# Edits to a nanobody against a head-tail adaptor

The target in this talk was a head-tail adaptor protein from Camelimonas, possibly one domain of it. The binder was a nanobody, numbered sequentially along the chain.

Target sequence: MNATGVNGGGSRRRRIIIEQAVDTPDGAGGFSRVWSPQAAVWASFRLIRAAPRDMADRPALAVVWSVRLRWRDDLDGTRRLRDGARIFTILGGGDPDGRKAWLDVRVEEETA

Starting nanobody: QVQLVESGGGSVQAGGSLRLSCAASGNTSGLLMLGWFRQAPGKEREGVAALTSINGRTYYADSVKGRFTVSLDNAKNTVYLQMNSLKPEDTALYYCAADKWWVVNPLEQQDEYSYWGQGTQVTVSA

The predicted pose of the binder on its target:
């Protein structure tokens, strides 16, 4: 794996951060959420869907990706993926062949 | 293909217990999400309990928390629903469902389940 995130085996790879939601009491009876970095991993992205949606001041796209990374069992709805300023909300995941070598994660990209 | 067969339904007095079983057969490799749903007469089908097999995380509808327990026996490819302190409101046809894909809201996203059983009836008398 090279530092540019380019995989010589023909897939486009990016270095992403897996973040964990941490809800902390705020002293007023509520909670504040911060996102704590948990791991940096290589992943490849494949576009599933880009569909228009209205935003307040311009059209925007609802973008859904399939993200392939090495098998891990700790992803769920309390986690998200980050690539710099780009945030990806986890929708689900799978290991379609059952080999536990790879994990496919379906994510929606958040608009900044 | 995956086939799911439920069993263990029946009639019981309020306050009683039942244990439902759902046996999975066929190409069960890669199943990651297992859920129980129920449909009472005249009502929409609703999620009851679910389990993701990769980390054992469980999910329960508020109406059953503390009374129902979902579990998995990997050796038997069987998921169970232990139902304690049963109420007449629990009367329904109970379905087992599964998929090779887990989702973040497994009780609310029932259209994400590809495999379904035929159901087993649970009747709770007052």
């Amino acid at each position: 794996m090279n530092a540019t995130g380019v995989n010589g085996g023909g897939s486009r790879r990016r270095r992403i951060i897996i973040e964990q939601a941490v809800d902390t009491p705020d002293g007023a009876g509520g909670f504040s959420r911060v996102w704590s970095p948990q791991a940096a991993v290589w992943a490849s992205f494949r576009l599933i869907r880009a569909a228009p949606r209205d935003m307040a001041d311009r059209p925007a796209l609802a973008v859904v990706w399939s993200v392939r990374l090495r098998w891990r069992d700790d992803l769920d709805g309390t986690r998200r993926l980050r690539d710099g300023a780009r945030i990806f909300t986890i929708l689900g995941g799978g290991d379609p062949d059952g080999r536990k070598a790879w994990l496919d994660v379906r994510v929606e990209e958040e608009t900044a | 293909q995956v086939q799911l067969v439920e069993s263990g339904g029946g009639s019981v007095q309020a306050g009683g217990s039942l244990r439902l079983s759902c046996a999975a057969s066929g190409n069960t490799s890669g199943l990651l999400m297992l859920g129980w749903f129920r449909q009472a007469p005249g009502k929409e089908r609703e999620g009851v309990a679910a389990l993701t097999s990769i980390n054992g995380r469980t999910y329960y509808a508020d109406s059953v928390k503390g009374r129902f327990t979902v579990s998995l026996d990997n050796a038997k490819n069987t998921v169970y629903l232990q139902m304690n302190s049963l109420k007449p409101e629990d009367t329904a046809l109970y379905y087992c469902a599964a998929d090779k894909w887990w989702v973040v809201n497994p009780l609310e996203q029932q259209d994400e389940y590809s495999y379904w059983g035929q159901g087993t009836q649970v009747t709770v008398s007052a």

The binding site combined strand residues, Ile90 to Gly94 with Leu103, Asp104 and Arg106, and loop residues, Trp71 to Gly77 and Asp95 to Lys100. It offered a glycine-rich strand, an exposed tryptophan, several acidic side chains and one nearby arginine.

The starting nanobody met it with three loops. From CDR1, Leu32 lay against target Gly94. From CDR2, Ile54 sat on target Trp71 and Asp73, while Arg57 formed a salt bridge with target Asp76. CDR3 supplied Trp101, Trp102 and Val104, with backbone hydrogen bonds from the last two to target Gly93 and Leu91.

Every structure and every binding outcome described here was computed; none was measured at the bench. Each candidate was compared with the working design, meaning the best one so far.

## Trp102→Tyr

The first substitution fell in the middle of CDR3. Trp102 covered target Leu75, Asp76, Ile90, Gly92 and Gly93, and bonded to the backbone of Gly93 through both its own backbone and its side chain.

This candidate was strongly disfavored by the calculation, so the starting nanobody remained the working design. The model found no dependable placement for it, leaving no new contacts to read. Tyrosine is aromatic but smaller than tryptophan, so lost coverage may have been the problem.

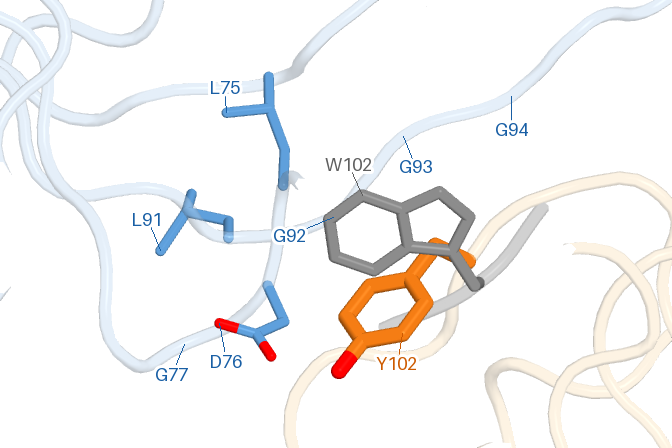
Close-up of Trp102→Tyr laid onto the earlier design's pose, old side chain gray, new one orange, and target residues, including Leu75, Asp76 and Gly93, blue. The close-ups each come from a single predicted structure, whose polar contacts are dashed; the discussion ignores those that don't recur across predictions.

## Trp101→Ala

Next door, Trp101 spread over target Gly92, Gly93, Gly94, Asp104 and Arg106. Alanine cut that side chain down to a single methyl group.

The candidate scored level with the working design, which was kept. Ala101 only grazed target Gly93 and Gly94. The broad contact made by Trp101 probably contributed little to predicted binding, despite its size.

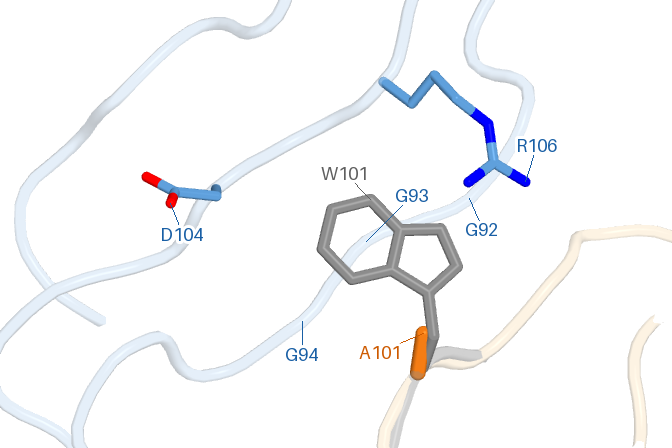
Close-up of Trp101→Ala with target Gly92, Gly93, Gly94, Asp104 and Arg106.

## Trp102→Asp

Back at position 102, the same tryptophan, with its wide footprint and its bonds to target Gly93, was exchanged for a small, negatively charged side chain.

By the model, this candidate was far less likely to bind, and the working design stood. Again no trustworthy pose emerged. Aspartate has neither the size nor the greasy surface of tryptophan, and its charge would probably have been unwelcome near target Asp76.

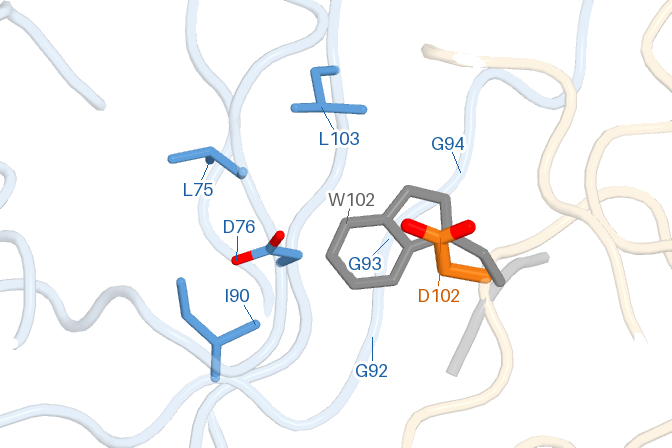
Close-up of Trp102→Asp laid onto the earlier design's pose, with target residues including Leu75, Asp76, Ile90 and Gly93.

## Ser29→Thr

This substitution moved to CDR1, at the edge of the interface, where Ser29 made only slight contact with target Gly98. Threonine keeps the hydroxyl and adds a methyl group.

The calculation saw essentially no difference, and the working design did not change. Thr29 lightly touched target Asp97 as well as Gly98. So small a change at so marginal a contact would be expected to matter little.

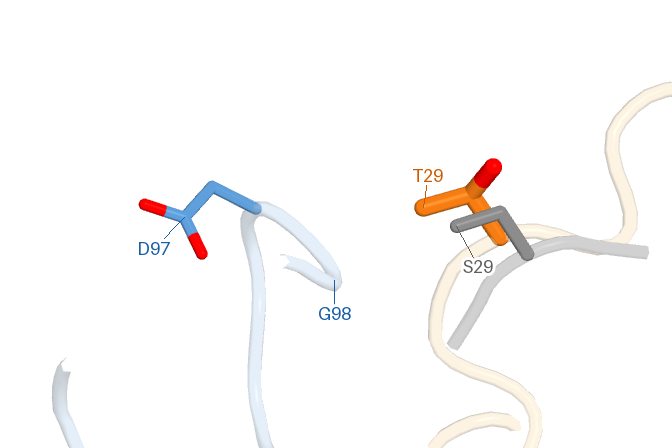
Close-up of Ser29→Thr with target Asp97 and Gly98.

## Trp101→Asp

Trp101, still resting on the three target glycines, Asp104 and Arg106, was replaced here by an acid, within reach of the target's arginine.

The result was another near tie in predicted binding, and the working design was retained. Asp101 contacted target Gly93 and Arg106 and formed a salt bridge with the arginine. Opposite charges attract, but any benefit may simply have offset the lost tryptophan surface.

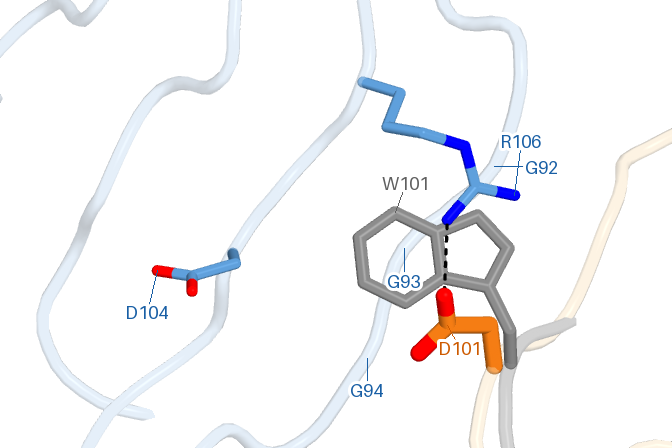
Close-up of Trp101→Asp with target Gly92, Gly93, Gly94, Asp104 and Arg106.

## Val103→Ile

Val103 sat between two heavily engaged CDR3 residues, yet itself made only light contact with target Leu91 and Gly92. Isoleucine is one carbon larger.

The candidate scored far below the working design, which stayed in place. The model no longer gave a reliable pose. Such slight contacts do not explain so large a predicted loss, and the cause remains open.

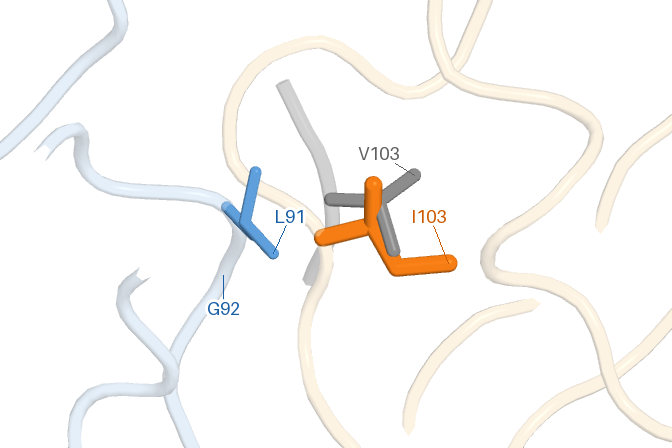
Close-up of Val103→Ile with target Leu91 and Gly92.

## Trp102→Gln

Glutamine offered position 102 a polar, uncharged side chain in place of the tryptophan that covered target Leu75, Asp76, Ile90, Gly92 and Gly93.

This was a much poorer predicted binder, and the working design was unchanged. No convincing placement was found. Glutamine can form hydrogen bonds, but it lacks the large aromatic surface, which is the likelier shortfall.

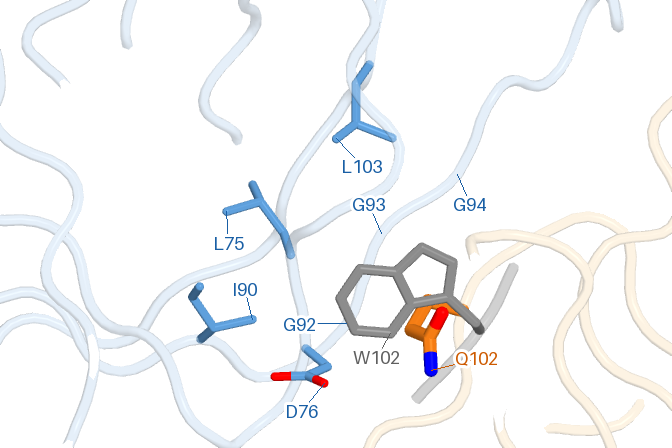
Close-up of Trp102→Gln laid onto the earlier design's pose, with target residues including Leu75, Asp76, Ile90 and Gly93.

## Ile54→Phe

In CDR2, Ile54 rested on target Trp71 and Asp73. Phenylalanine swapped a branched aliphatic side chain for an aromatic ring.

The calculation favored this candidate by a wide margin, and it became the working design, carrying Phe54 forward. Phe54 touched the same two target residues, so the contact list alone does not account for the gain. An aromatic ring is, however, a natural partner for a tryptophan, and that may be the reason.

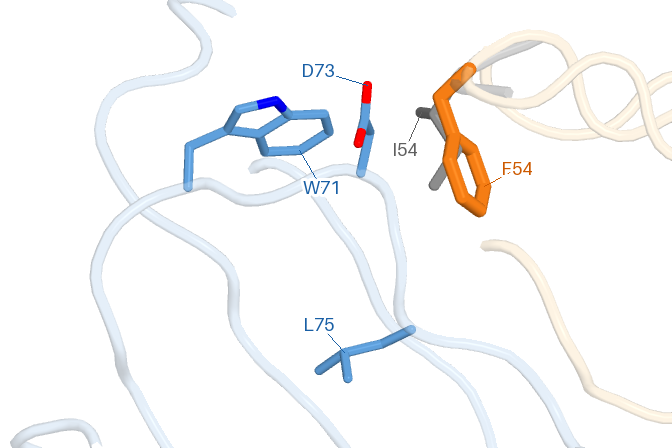
Close-up of Ile54→Phe with target Trp71, Asp73 and Leu75.

## Trp102→Val

With Phe54 in place, position 102 was revisited. Trp102 still covered target Leu75, Asp76, Ile90, Gly92 and Gly93 and kept its backbone-to-backbone bond with Gly93. Valine is hydrophobic but much smaller.

A large predicted loss followed, and the Phe54 design remained the one to beat. The pose was again too uncertain to interpret. Hydrophobic character without tryptophan's size was probably not enough.

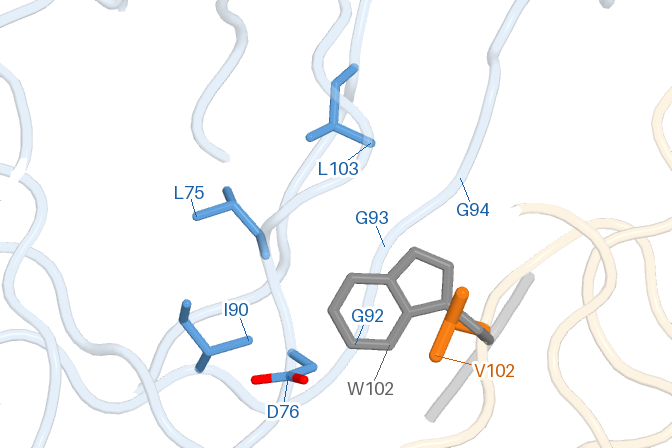
Close-up of Trp102→Val laid onto the earlier design's pose, with target residues including Leu75, Asp76, Ile90 and Gly93.

## Val104→Met

Val104 lay against target Gly77, Ile90 and Leu91, and its backbone bonded to that of Leu91. Methionine is also hydrophobic, but longer and more flexible.

By the model, the candidate was far less likely to bind, so the working design held. No firm placement was returned. The longer side chain may have fitted poorly where the compact valine had been.

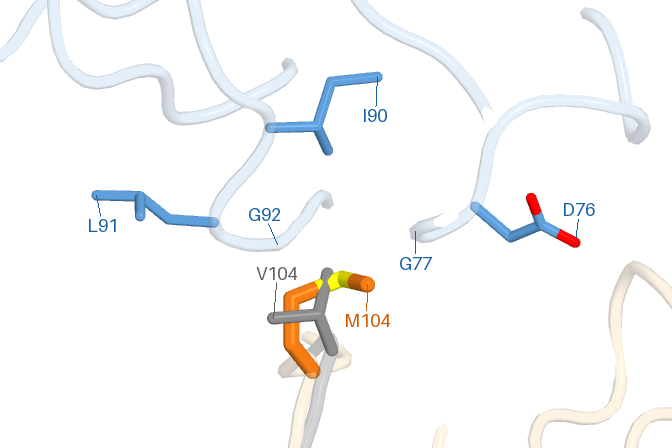
Close-up of Val104→Met with target Asp76, Gly77, Ile90, Leu91 and Gly92.

## Leu32→Lys

In CDR1, Leu32 packed against target Gly94, with the acidic Asp95 next along the chain. Lysine brought a positive charge.

The calculation strongly disfavored the substitution, and the working design was kept. Lys32 did form a salt bridge with target Asp95, but it no longer packed on Gly94. The new charge pairing apparently did not repay the loss of a hydrophobic side chain.

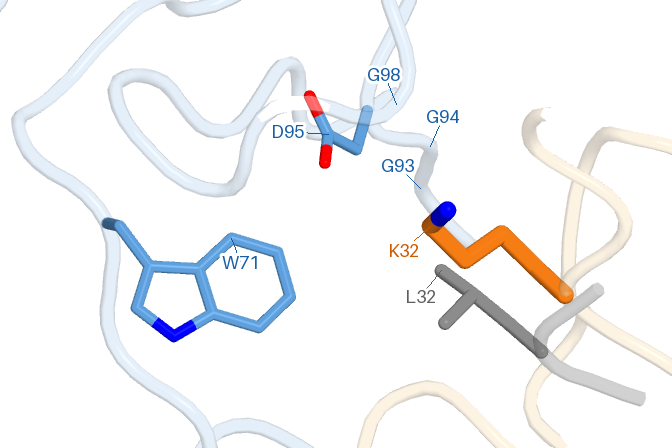
Close-up of Leu32→Lys with target Trp71, Gly93, Gly94, Asp95 and Gly98.

## Asp99→Ser

Asp99, early in CDR3, had no lasting contact with the target. Serine removed its negative charge and kept a small polar side chain.

This candidate was a better predicted binder, and it became the working design, now with Phe54 and Ser99. Ser99 itself made no steady contact either. Elsewhere, the side chain of binder Asn55 gained a hydrogen bond to the backbone of target Asp73. How a change at 99 would bring that about is not evident from the contacts.

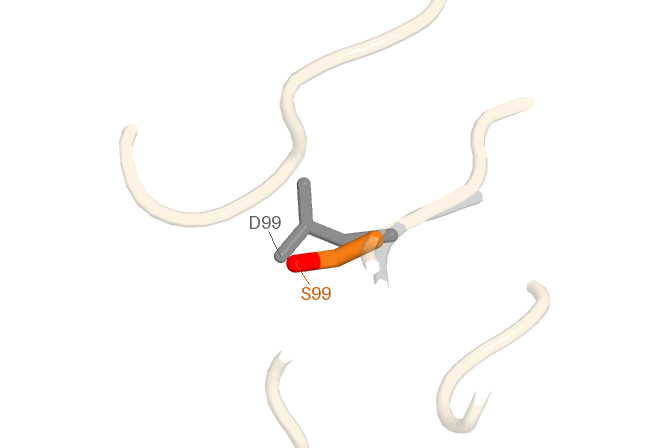
Close-up of Asp99→Ser, with no target residue close enough to be drawn.

## Trp101→Phe

In this working design, Trp101 touched target Gly93, Gly94 and Arg106. Phenylalanine kept an aromatic ring but reduced its size.

The model gave a clear predicted gain, and Phe101 joined Phe54 and Ser99 in the working design. Phe101 lay on target Gly92, Gly93 and Arg106. A smaller aromatic side chain may simply have suited this spot better, though the modest shift in contacts does not prove it.

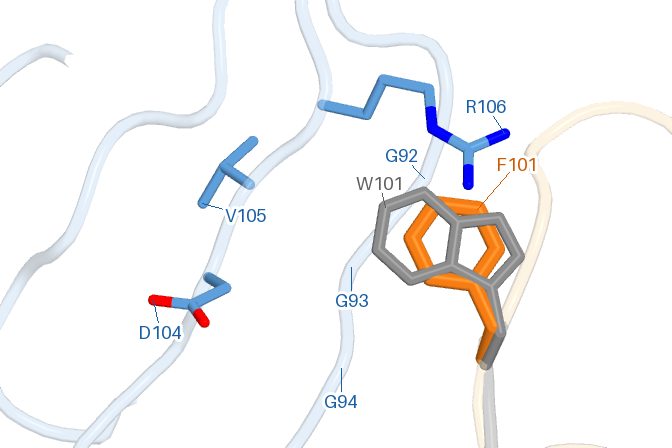
Close-up of Trp101→Phe with target residues including Gly92, Gly93, Gly94 and Arg106.

## Asn55→Tyr

Asn55 in CDR2 held the side-chain hydrogen bond to the backbone of target Asp73. Tyrosine is much bulkier and aromatic.

The candidate scored far below the working design, which was not altered. Tyr55 packed on target Asp76 instead, and the bond to Asp73 was gone. Binder Leu32 also lost its contact with target Trp71, and Arg57 its packing on Asp76. The added bulk probably disturbed neighboring contacts.

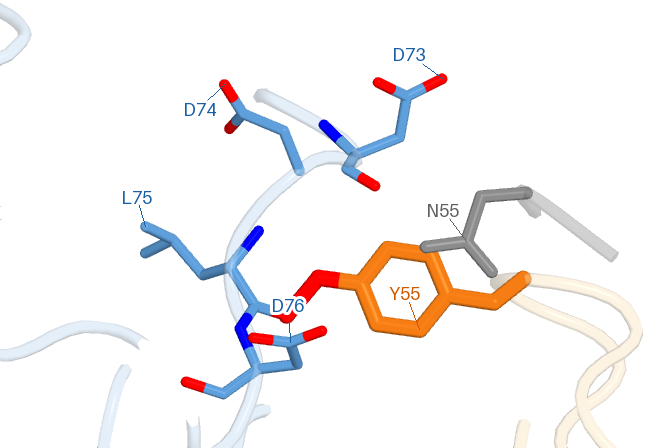
Close-up of Asn55→Tyr with target Asp73, Asp74, Leu75 and Asp76.

## Phe54→Leu

Phe54 was resting on target Trp71 and Asp73. Leucine kept the site hydrophobic but took away the ring.

Predicted binding dropped sharply, and Phe54 stayed. Leu54 still met both target residues, while binder Leu32 lost its contact with Trp71. Together with the earlier Ile54→Phe result, this suggests that the aromatic ring mattered, beyond hydrophobicity alone.

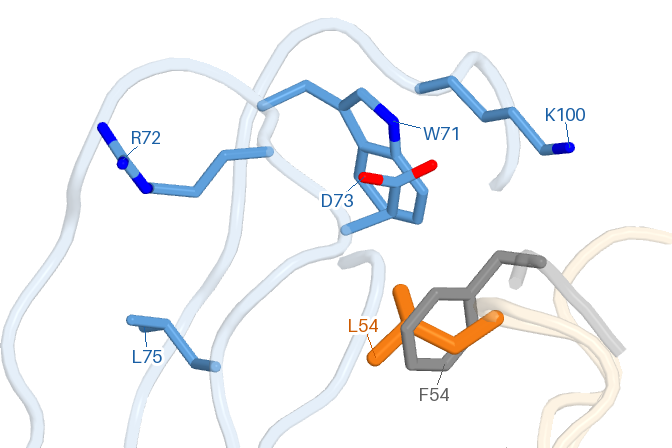
Close-up of Phe54→Leu with target Trp71, Arg72, Asp73, Leu75 and Lys100.

## Leu32→Glu

By now Leu32 packed on both target Trp71 and Gly94. Glutamate put a negative charge there, near target Asp95.

It was a far poorer predicted binder, and the working design stood. No dependable pose was obtained. Losing the hydrophobic side chain is a likely cause, and repulsion from Asp95 may have added to it.

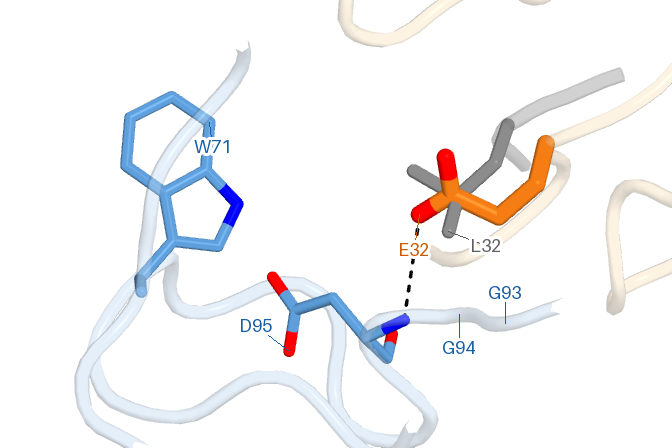
Close-up of Leu32→Glu with target Trp71, Gly93, Gly94 and Asp95.

## The resulting design

The overall best was the working design with Ile54→Phe, Asp99→Ser and Trp101→Phe. It scored far above the starting nanobody, and its modelled interface was confident. That interface also included a salt bridge from binder Glu112 to target Arg106, which was not among the starting contacts.

Final nanobody: QVQLVESGGGSVQAGGSLRLSCAASGNTSGLLMLGWFRQAPGKEREGVAALTSFNGRTYYADSVKGRFTVSLDNAKNTVYLQMNSLKPEDTALYYCAASKFWVVNPLEQQDEYSYWGQGTQVTVSA

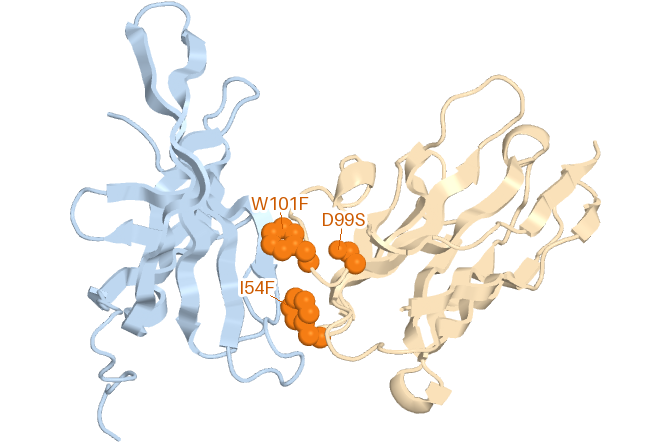
The whole final complex, target pale blue and binder pale orange, with the side chains that differ from the start shown as orange spheres.

## What this target wants from a binder

The predictions favored a large tryptophan at binder position 102, over the target's glycine strand and Leu75. Tyrosine, aspartate, glutamine and valine were all far worse there, so neither aromaticity nor hydrophobicity alone was sufficient.

Position 54 favored an aromatic side chain against target Trp71: phenylalanine ranked well above both isoleucine and leucine. Position 32 favored leucine, and either charge was costly, even when lysine found a salt bridge.

Position 101 was more forgiving. Alanine and aspartate matched tryptophan in the starting nanobody, and phenylalanine improved on it in a later one. Because the backgrounds differed, those three were never compared directly.

Valines at 103 and 104 were best left alone, given one larger replacement tried at each. Asparagine at 55 was favored over tyrosine, in keeping with its bond to the backbone of target Asp73. Serine at 99 helped without touching the target, for reasons still unclear. Arg57 and Glu112 made salt bridges with target Asp76 and Arg106, but neither was varied, so their importance is only an expectation.

For this site, then, the predictions favor keeping the large aromatic and compact hydrophobic anchors, and avoiding charge at position 32 and extra bulk at 55, 103 and 104.